# Minibinder variants against a DUF3558 protein

The target was the DUF3558 domain-containing protein from Nocardia farcinica.

Target sequence: MRMHRSTAGLVVLLGSIAVASCGSETGPGSSPDAEGSGVTERQICEYAAAQFRDVWGEKRELELLPLQFGSASDRVLGAGGIGVVCQFETGDDLYATLAVRPAKGPVDRGEREVTVAGTPVQVSWSNLIRPHFETVLGDWQGALDIRPANSDETFVSPTDAQAQAGAKVLVTVLERAAS

Starting binder sequence: MIKAILYLKGKEKPITKDIESYVIQSNKLILKFKDGEEEIYSSYDVESVKRPELGVKYRFPGPEEQ

The predicted pose of the binder on its target:
């Protein structure tokens, strides 16, 4: 039933497709640089999803498209100087967008500031369809747009609890990126 | 150990795998097991993979998204 490494698995259709090492690239899915030096783009997106569940309180299943980090899913975060954008959907609707990229300076002031573990997080909502959270931690800048937990609504302004939770999600994700 | 639930195209019953790790690439899903064995699935044969511990589903693109 299980196949040995490198050839077709249970489904013969996979047998001659890929010889890529775990996370490595010599083309799509080449050298697993993700294993060598730090957290990968996929791991950051997955870690963020855990924070959406554990901190933001989202109980629905979130959908990630592999193409959003596609052939680079095991790429080490920050390779090439770009960072990652993770998009999360519920059903067919965009639920959250997380961006983690190399920091280029302080973030602009938001409409509100929430401090988490000594890290100030800027929060904005005017003229947006989802509250926006942005901060810098170490070498990383992160931005999070996220809808209310367990709801299909967009909302106009975060409650105090939502502002604290969203800021905590973002800081926690950036702590993982910096580790 | 990681639990992954595979929904294969054309199959009604999902397959639960307990794996060590996994790689998602543009054209394939690689499951790696604790004993060193691997299973490789073409992304075109997999409808989705659920990670229930994370509350996340990976939907593989259909032909129209390629």
């Amino acid at each position: 039933m299980r196949m040995h490494r490198s050839t077709a698995g249970l489904v013969v259709l996979l047998g001659s497709i890929a010889v890529a090492s775990c996370g490595s690239e010599t083309g799509p899915g080449s050298s697993p640089d993700a294993e060598g030096s730090g957290v990968t783009e996929r791991q950051i997106c997955e870690y963020a999803a855990a924070q959406f569940r554990d901190v933001w309180g989202e109980k629905r299943e979130l959908e990630l498209l592999p193409l959003q980090f596609g052939s680079a899913s095991d790429r080490v975060l920050g390779a090439g100087g770009i960072g990652v954008v993770c998009q999360f959907e519920t059903g067919d609707d965009l639920y959250a967008t997380l961006a983690v990229r190399p920091a280029k300076g302080p973030v602009d002031r938001g409409e509100r500031e929430v401090t988490v573990a000594g890290t100030p997080v800027q929060v904005s909502w005017s003229n947006l369809i989802r509250p926006h959270f942005e901060t810098v931690l170490g070498d990383w800048q992160g931005a999070l747009d996220i809808r209310p937990a367990n709801s299909d609504e967009t909302f106009v302004s975060p409650t105090d609890a939502q502002a604290q939770a969203g800021a905590k999600v973002l800081v926690t994700v950036l702590e993982r990126a910096a580790s | 150990m990681i639990k992954a639930i595979l929904y294969l195209k054309g199959k009604e019953k999902p397959i639960t795998k307990d794996i060590e790790s996994y790689v998602i690439q543009s054209n394939k899903l690689i499951l790696k097991f604790k004993d060193g064995e691997e299973e490789i699935y073409s992304s075109y044969d997999v409808e989705s993979v659920k990670r229930p511990e994370l509350g996340v589903k990976y939907r593989f693109p259909g032909p129209e998204e390629q």

All structures and binding effects here are computed predictions that experiments would have to confirm.

Design 1. Y22R with L54V came out behind the starting binder in the prediction. Binder Y22, on strand 2, had rested against target R42 and hydrogen-bonded to R42 and E46, while binder loop residue L54 had touched target E46 and made a backbone hydrogen bond with target R53. The variant could not be placed reliably, and the two mutations could not be judged separately. The starting binder remained the template, meaning the best design so far, on which the next was built.

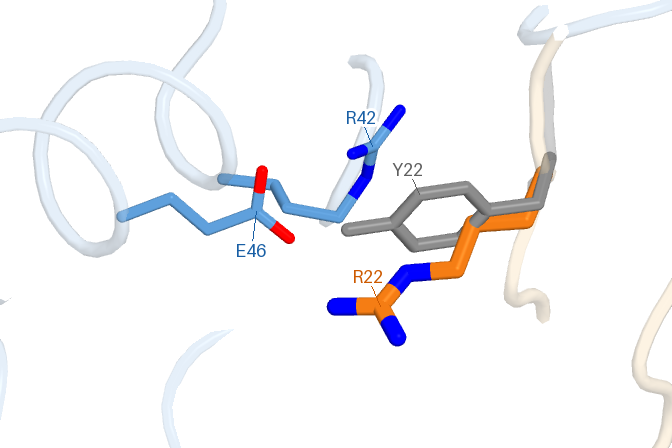
Y22R overlaid on the template's pose, with the old side chain in gray, the new one in orange, and target R42 and E46 in blue. The close-ups each come from a single predicted structure, whose polar contacts are dashed; the description keeps to bonds found in a majority of the models.

Design 2. Y58I came out far ahead in the prediction and became the template. On binder strand 6, the tyrosine had hydrogen-bonded to target E46 and lain against E46, L64 and P66; isoleucine kept only the packing with E46 and L64. The binder shifted, gaining backbone hydrogen bonds from its I24 and S26 to target D74 and S73, respectively, and a contact between its E37 and target R2. Binder L54 lost its bond to target R53, and binder V56 and K57 lost their packing with target L64 and E63. The smaller side chain may have let the binder settle into a better overall fit.

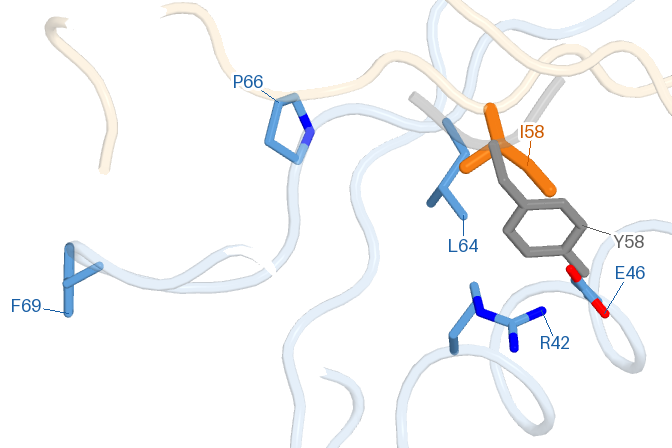
Y58I with target R42, E46, L64, P66 and F69.

Design 3. The prediction put K57S with Q66M far behind the template. Serine kept the strand 6 backbone hydrogen bonds to target L62 and L64, while methionine at the binder's C-terminus lost a glancing contact with target S71. The pose moved, separating binder E37 and E38 from target R2 and M3. Removing a positive charge near target E61 and E63 may have mattered, but the contacts did not clearly explain so large a drop.

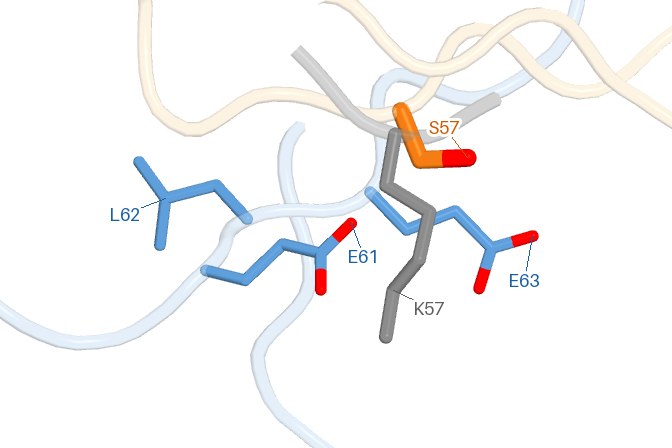
K57S beside target E61, L62 and E63.

Design 4. L54G combined with Q66D fell far behind in the prediction. Binder L54 had leaned on target E46, whereas binder Q66 had only brushed target S71, and no dependable pose emerged for the variant. Glycine removes the packing side chain and loosens the backbone, a plausible cause, although the added charge at position 66 could have contributed.

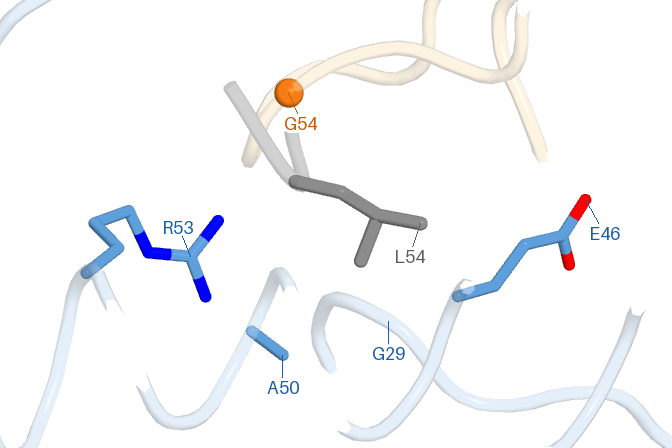
L54G overlaid on the template's pose, near target E46, A50 and R53.

Design 5. D35E came out about level in the prediction and was not carried forward. Binder loop residue D35 had grazed target R2, and the longer glutamate found no lasting partner. As the pose shifted, binder F33 and E37 also left target R2, and binder E38 lost its backbone pairing with target M3. These contacts with the target's N-terminus therefore seemed to count for little.

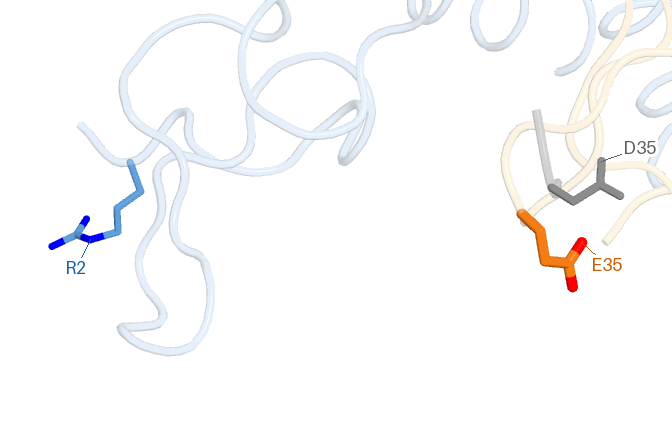
D35E with target R2.

Design 6. Together, E38F and E39Y finished far behind the template in the prediction. On binder strand 4, E38 had paired with the backbone of target M3, and E39 had formed a salt bridge with target R2 while lying against it. The variant had no reliable placement. Replacing two acids with bulky aromatics may have suited the nearby arginine poorly, though the pair did not reveal each mutation's share.

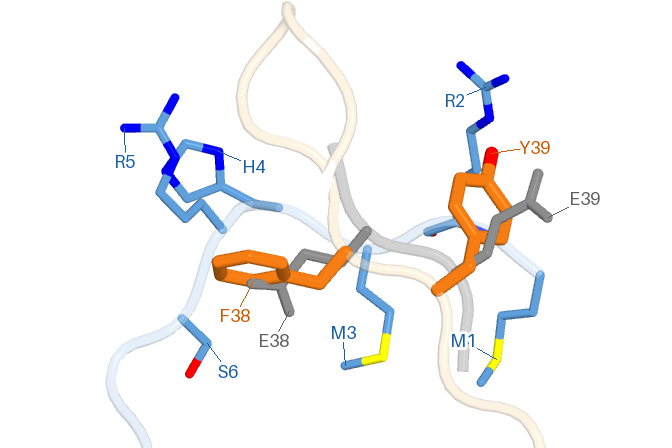
E38F and E39Y overlaid on the template's pose, alongside target M1 through S6.

Design 7. Y22R alone came out far behind in the prediction. Binder Y22 had packed against target R42 and hydrogen-bonded to both R42 and E46, and with arginine there the complex could not be modelled with confidence. Arginine might in principle pair with target E46, but it lacks the aromatic ring and would bring a positive charge next to target R42, which probably made it a poor substitute.

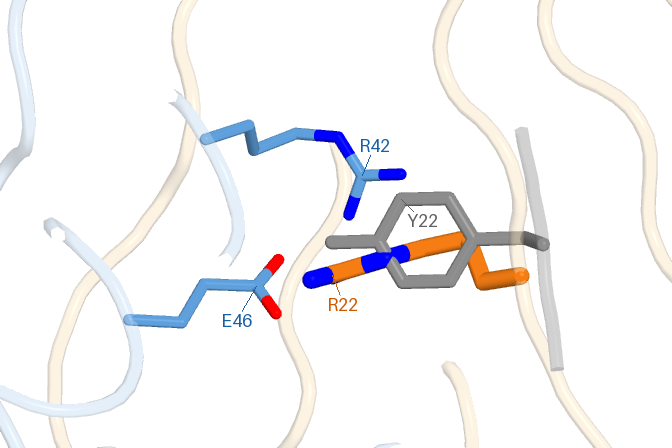
Y22R overlaid on the template's pose, with target R42 and E46.

Design 8. With V56K and I58Q, the binder landed far behind the template in the prediction. Binder V56 had nestled against target A49, L62 and F88, and binder I58 against target E46 and L64. No convincing pose was found for the variant. Both mutations put polar groups onto a largely nonpolar patch, where they would probably have shed water without gaining enough in return.

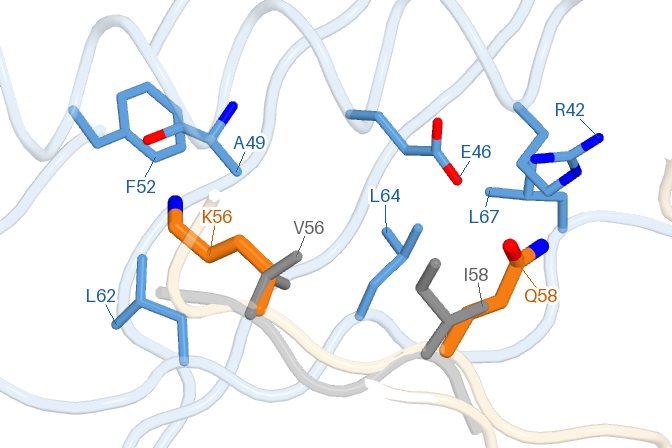
V56K and I58Q overlaid on the template's pose, with target residues including E46, A49, L62 and L64.

Design 9. Y22S was far behind in the prediction. The contacts of binder Y22 with target R42 and E46 gave way to an uncertain pose. Serine retains a hydroxyl but holds it much closer to the backbone and offers little packing surface, suggesting that the position needed the reach and ring of tyrosine.

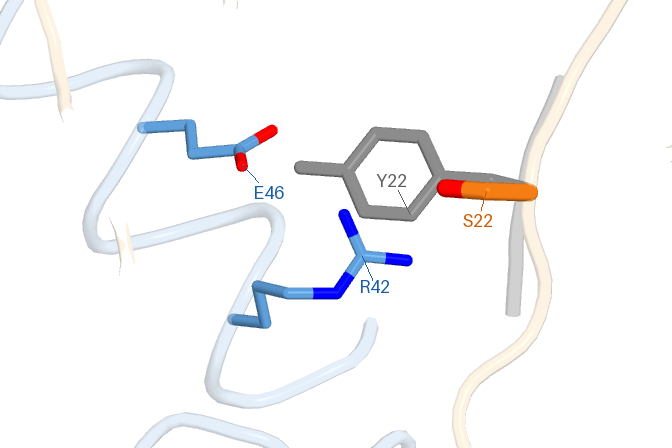
Y22S with target R42 and E46.

Design 10. The prediction placed E38Y behind the template. On binder strand 4, the backbone hydrogen bond to target M3 was replaced by tyrosine packing against target P32, and the pose shifted. Aromatic rings often sit well on proline, but here that apparently did not offset the change in charge or pose. The lost bond alone was an unlikely cause, since design 5 had lost it at no evident cost.

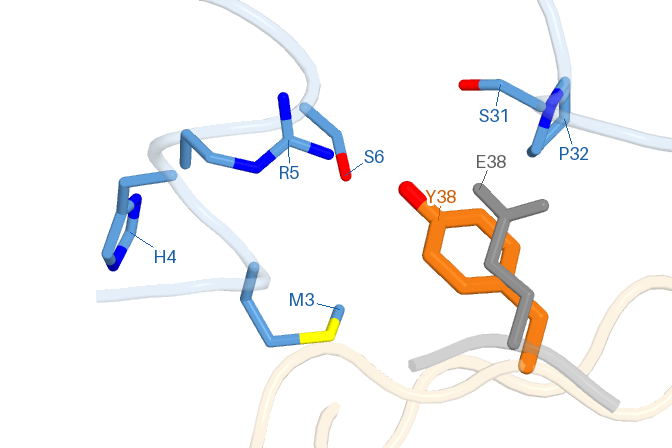
E38Y near target M3, H4, R5, S6, S31 and P32.

Design 11. K57L plus I58L came out far behind in the prediction. Binder K57 had paired with the backbone of target L62 and L64, and binder I58 had packed against target E46 and L64; the variant's position could not be established. Leucine favors strands less than the β-branched isoleucine, and at position 57 it also removed a charge near the target's acidic residues. Either effect could have been responsible.

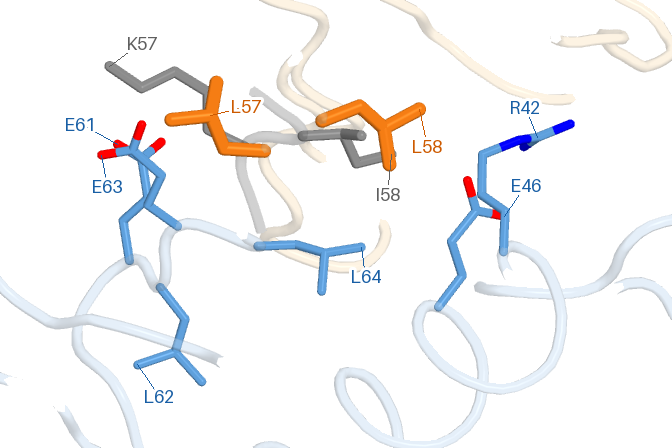
K57L and I58L overlaid on the template's pose, with target R42, E46 and E61 through L64.

Design 12. I2A ended up behind the template in the prediction. Neither residue at this position on binder strand 1 made a stable contact with the target. The pose shifted, adding packing between binder Y22 and target E46 and between binder K57 and target E63, while the same contacts with target R2 and M3 were lost as in design 5. These changes did not explain the result, which may instead have reflected looser packing within the binder.

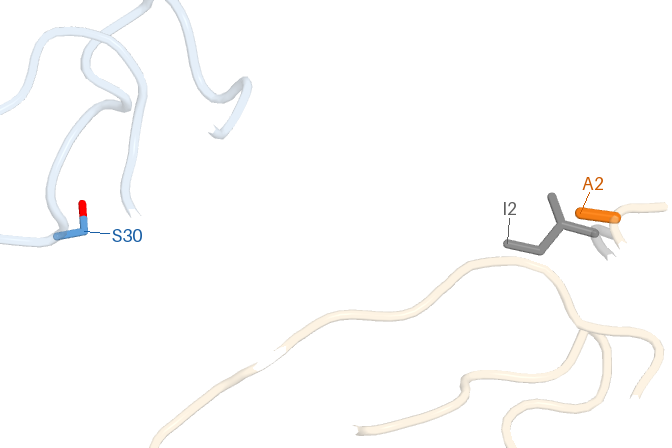
I2A with target S30.

Design 13. E53D came out ahead in the prediction and joined Y58I in the template. This binder loop position made a backbone hydrogen bond with target R53 both before and after the mutation. The pose shifted, and binder E38 lost its pairing with target M3. Aspartate keeps the negative charge on a shorter side chain and may have suited the loop's shape, but no new contact accounted for the gain.

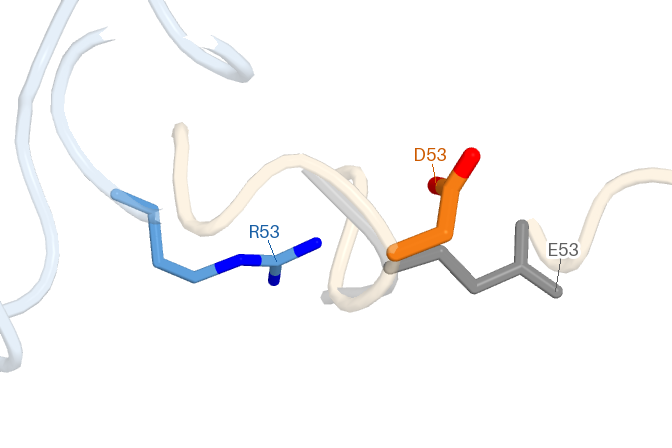
Binder mutation E53D beside target R53.

Design 14. Y22T left the binder far behind the new template in the prediction. Binder Y22 had still bridged target R42 and E46, and threonine gave no trustworthy pose. Like serine, it was probably too short to do the same job, despite its hydroxyl and its preference for strands.

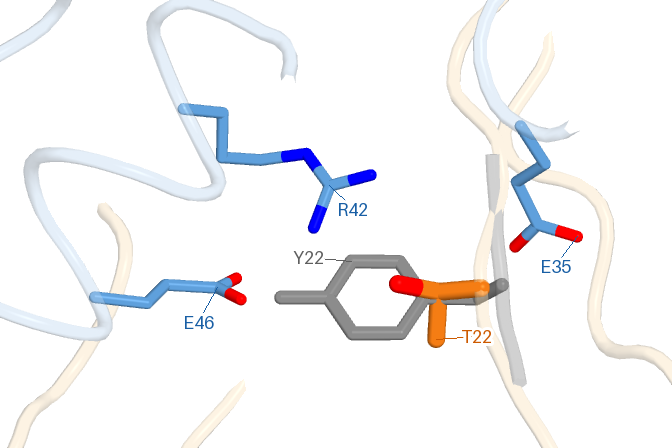
Y22T overlaid on the template's pose, with target E35, R42 and E46.

Design 15. S26Q paired with P52D came out far behind in the prediction. Binder Q26 kept the backbone hydrogen bond to target S73, but binder D52 lost the one that proline had made with target R53, and the pose moved. Proline may have held its loop in a useful shape, and its replacement put a second acid beside binder D53. A cost from the larger glutamine could not be excluded.

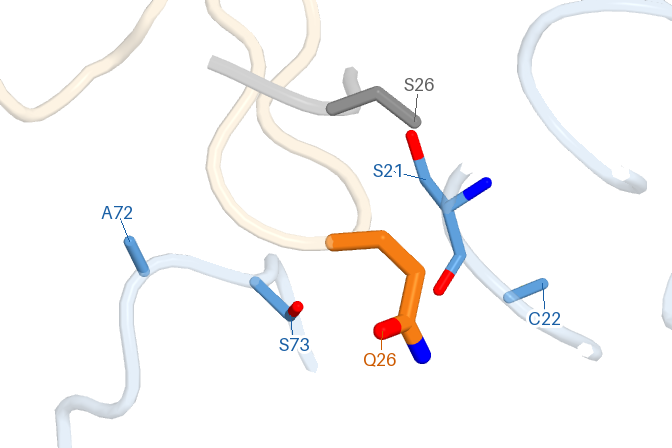
S26Q with target S21, C22, A72 and S73.

Design 16. In the prediction, G55V fell far behind the template. Binder G55, on strand 6, had made a backbone-to-backbone hydrogen bond with target L62, and the valine variant could not be positioned reliably. Glycine permits close approach and unusual backbone angles, so a branched side chain may have crowded or distorted this pairing.

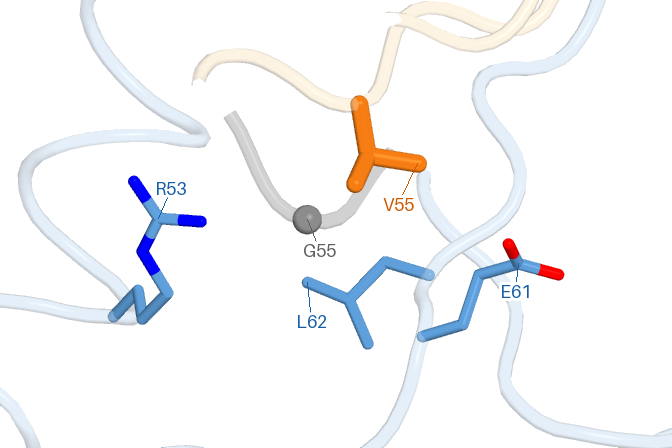
G55V overlaid on the template's pose, near target R53, E61 and L62.

Design 17. S26D with E65D moved ahead in the prediction, and both mutations entered the template. Binder D26 kept the backbone hydrogen bond to target S73 and added a backbone pairing with target A72. In the shifted pose, binder D65 lost the bond that glutamate had made with the backbone of target G70, and binder I24 stopped packing against target A72. The extra bond at position 26 was a plausible source of the gain, but neither mutation was tested alone.

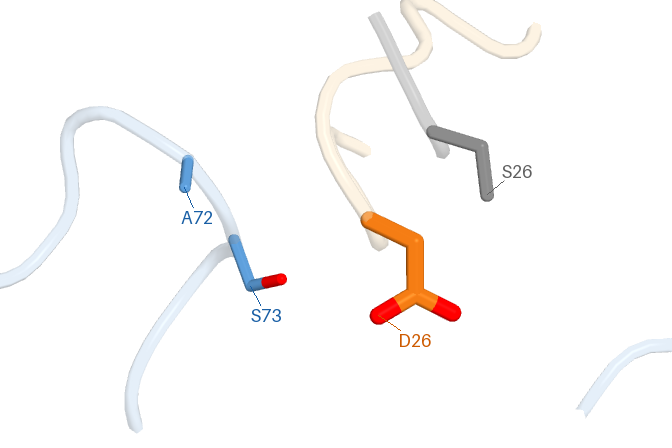
S26D beside target A72 and S73.

Design 18. Q25S drew roughly level with the template in the prediction and was not kept. At this position on binder strand 2, glutamine and serine both only skimmed target A72 and S73, suggesting that the side chain contributed little to the interface.

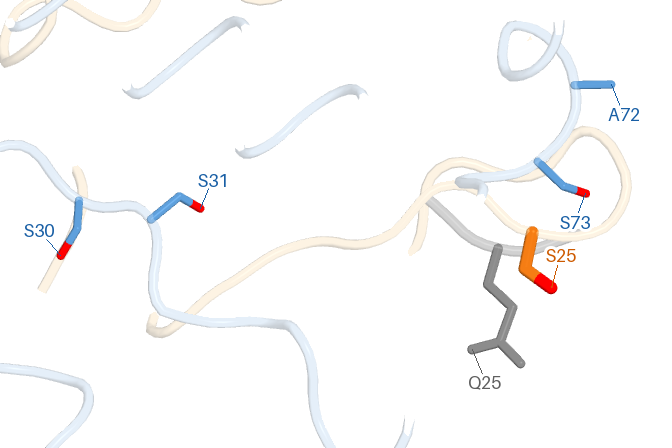
Q25S with target S30, S31, A72 and S73.

The best binder overall was design 17, carrying S26D, E53D, Y58I and E65D. It came out far ahead of the starting binder in the prediction, with a confidently modelled interface.

Final binder sequence: MIKAILYLKGKEKPITKDIESYVIQDNKLILKFKDGEEEIYSSYDVESVKRPDLGVKIRFPGPEDQ

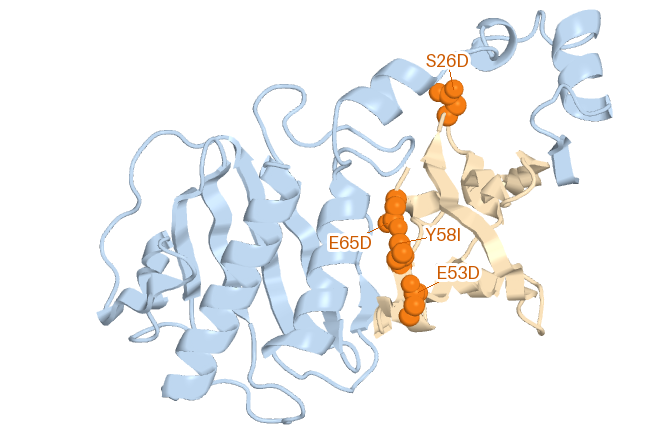
The whole final complex, with the target in pale blue, the binder in pale orange and the side chains that differ from the start as orange spheres.

The predictions favored a binder whose strand 6 paired with the backbone of target L62 and L64, through binder G55, K57 and R59. Along that strand they preferred glycine at 55 and compact nonpolar side chains at 56 and 58, with valine against target A49, L62 and F88 and isoleucine against target E46 and L64. Isoleucine in place of tyrosine at 58 gave the only large gain. Positive residues complemented the surrounding acids in the final model, where binder K50 formed a salt bridge with target E61, binder R51 with target E46, and binder R59 with target E63 and E89.

On binder strand 2, the predictions favored tyrosine at 22, bridging target R42 and E46, over arginine, serine or threonine. Nearby, binder I24, D26 and N27 held the target's A72 to D74 loop through backbone hydrogen bonds. Aspartate was preferred to glutamate at binder position 53, and aspartate at 26 was favored together with E65D.

The modelled results argued against replacing binder Y22, adding bulk at G55, trimming I2 or putting aromatics on strand 4. From paired mutations only, they also argued against polar residues at binder positions 56 and 58, and against giving up P52, L54 or K57.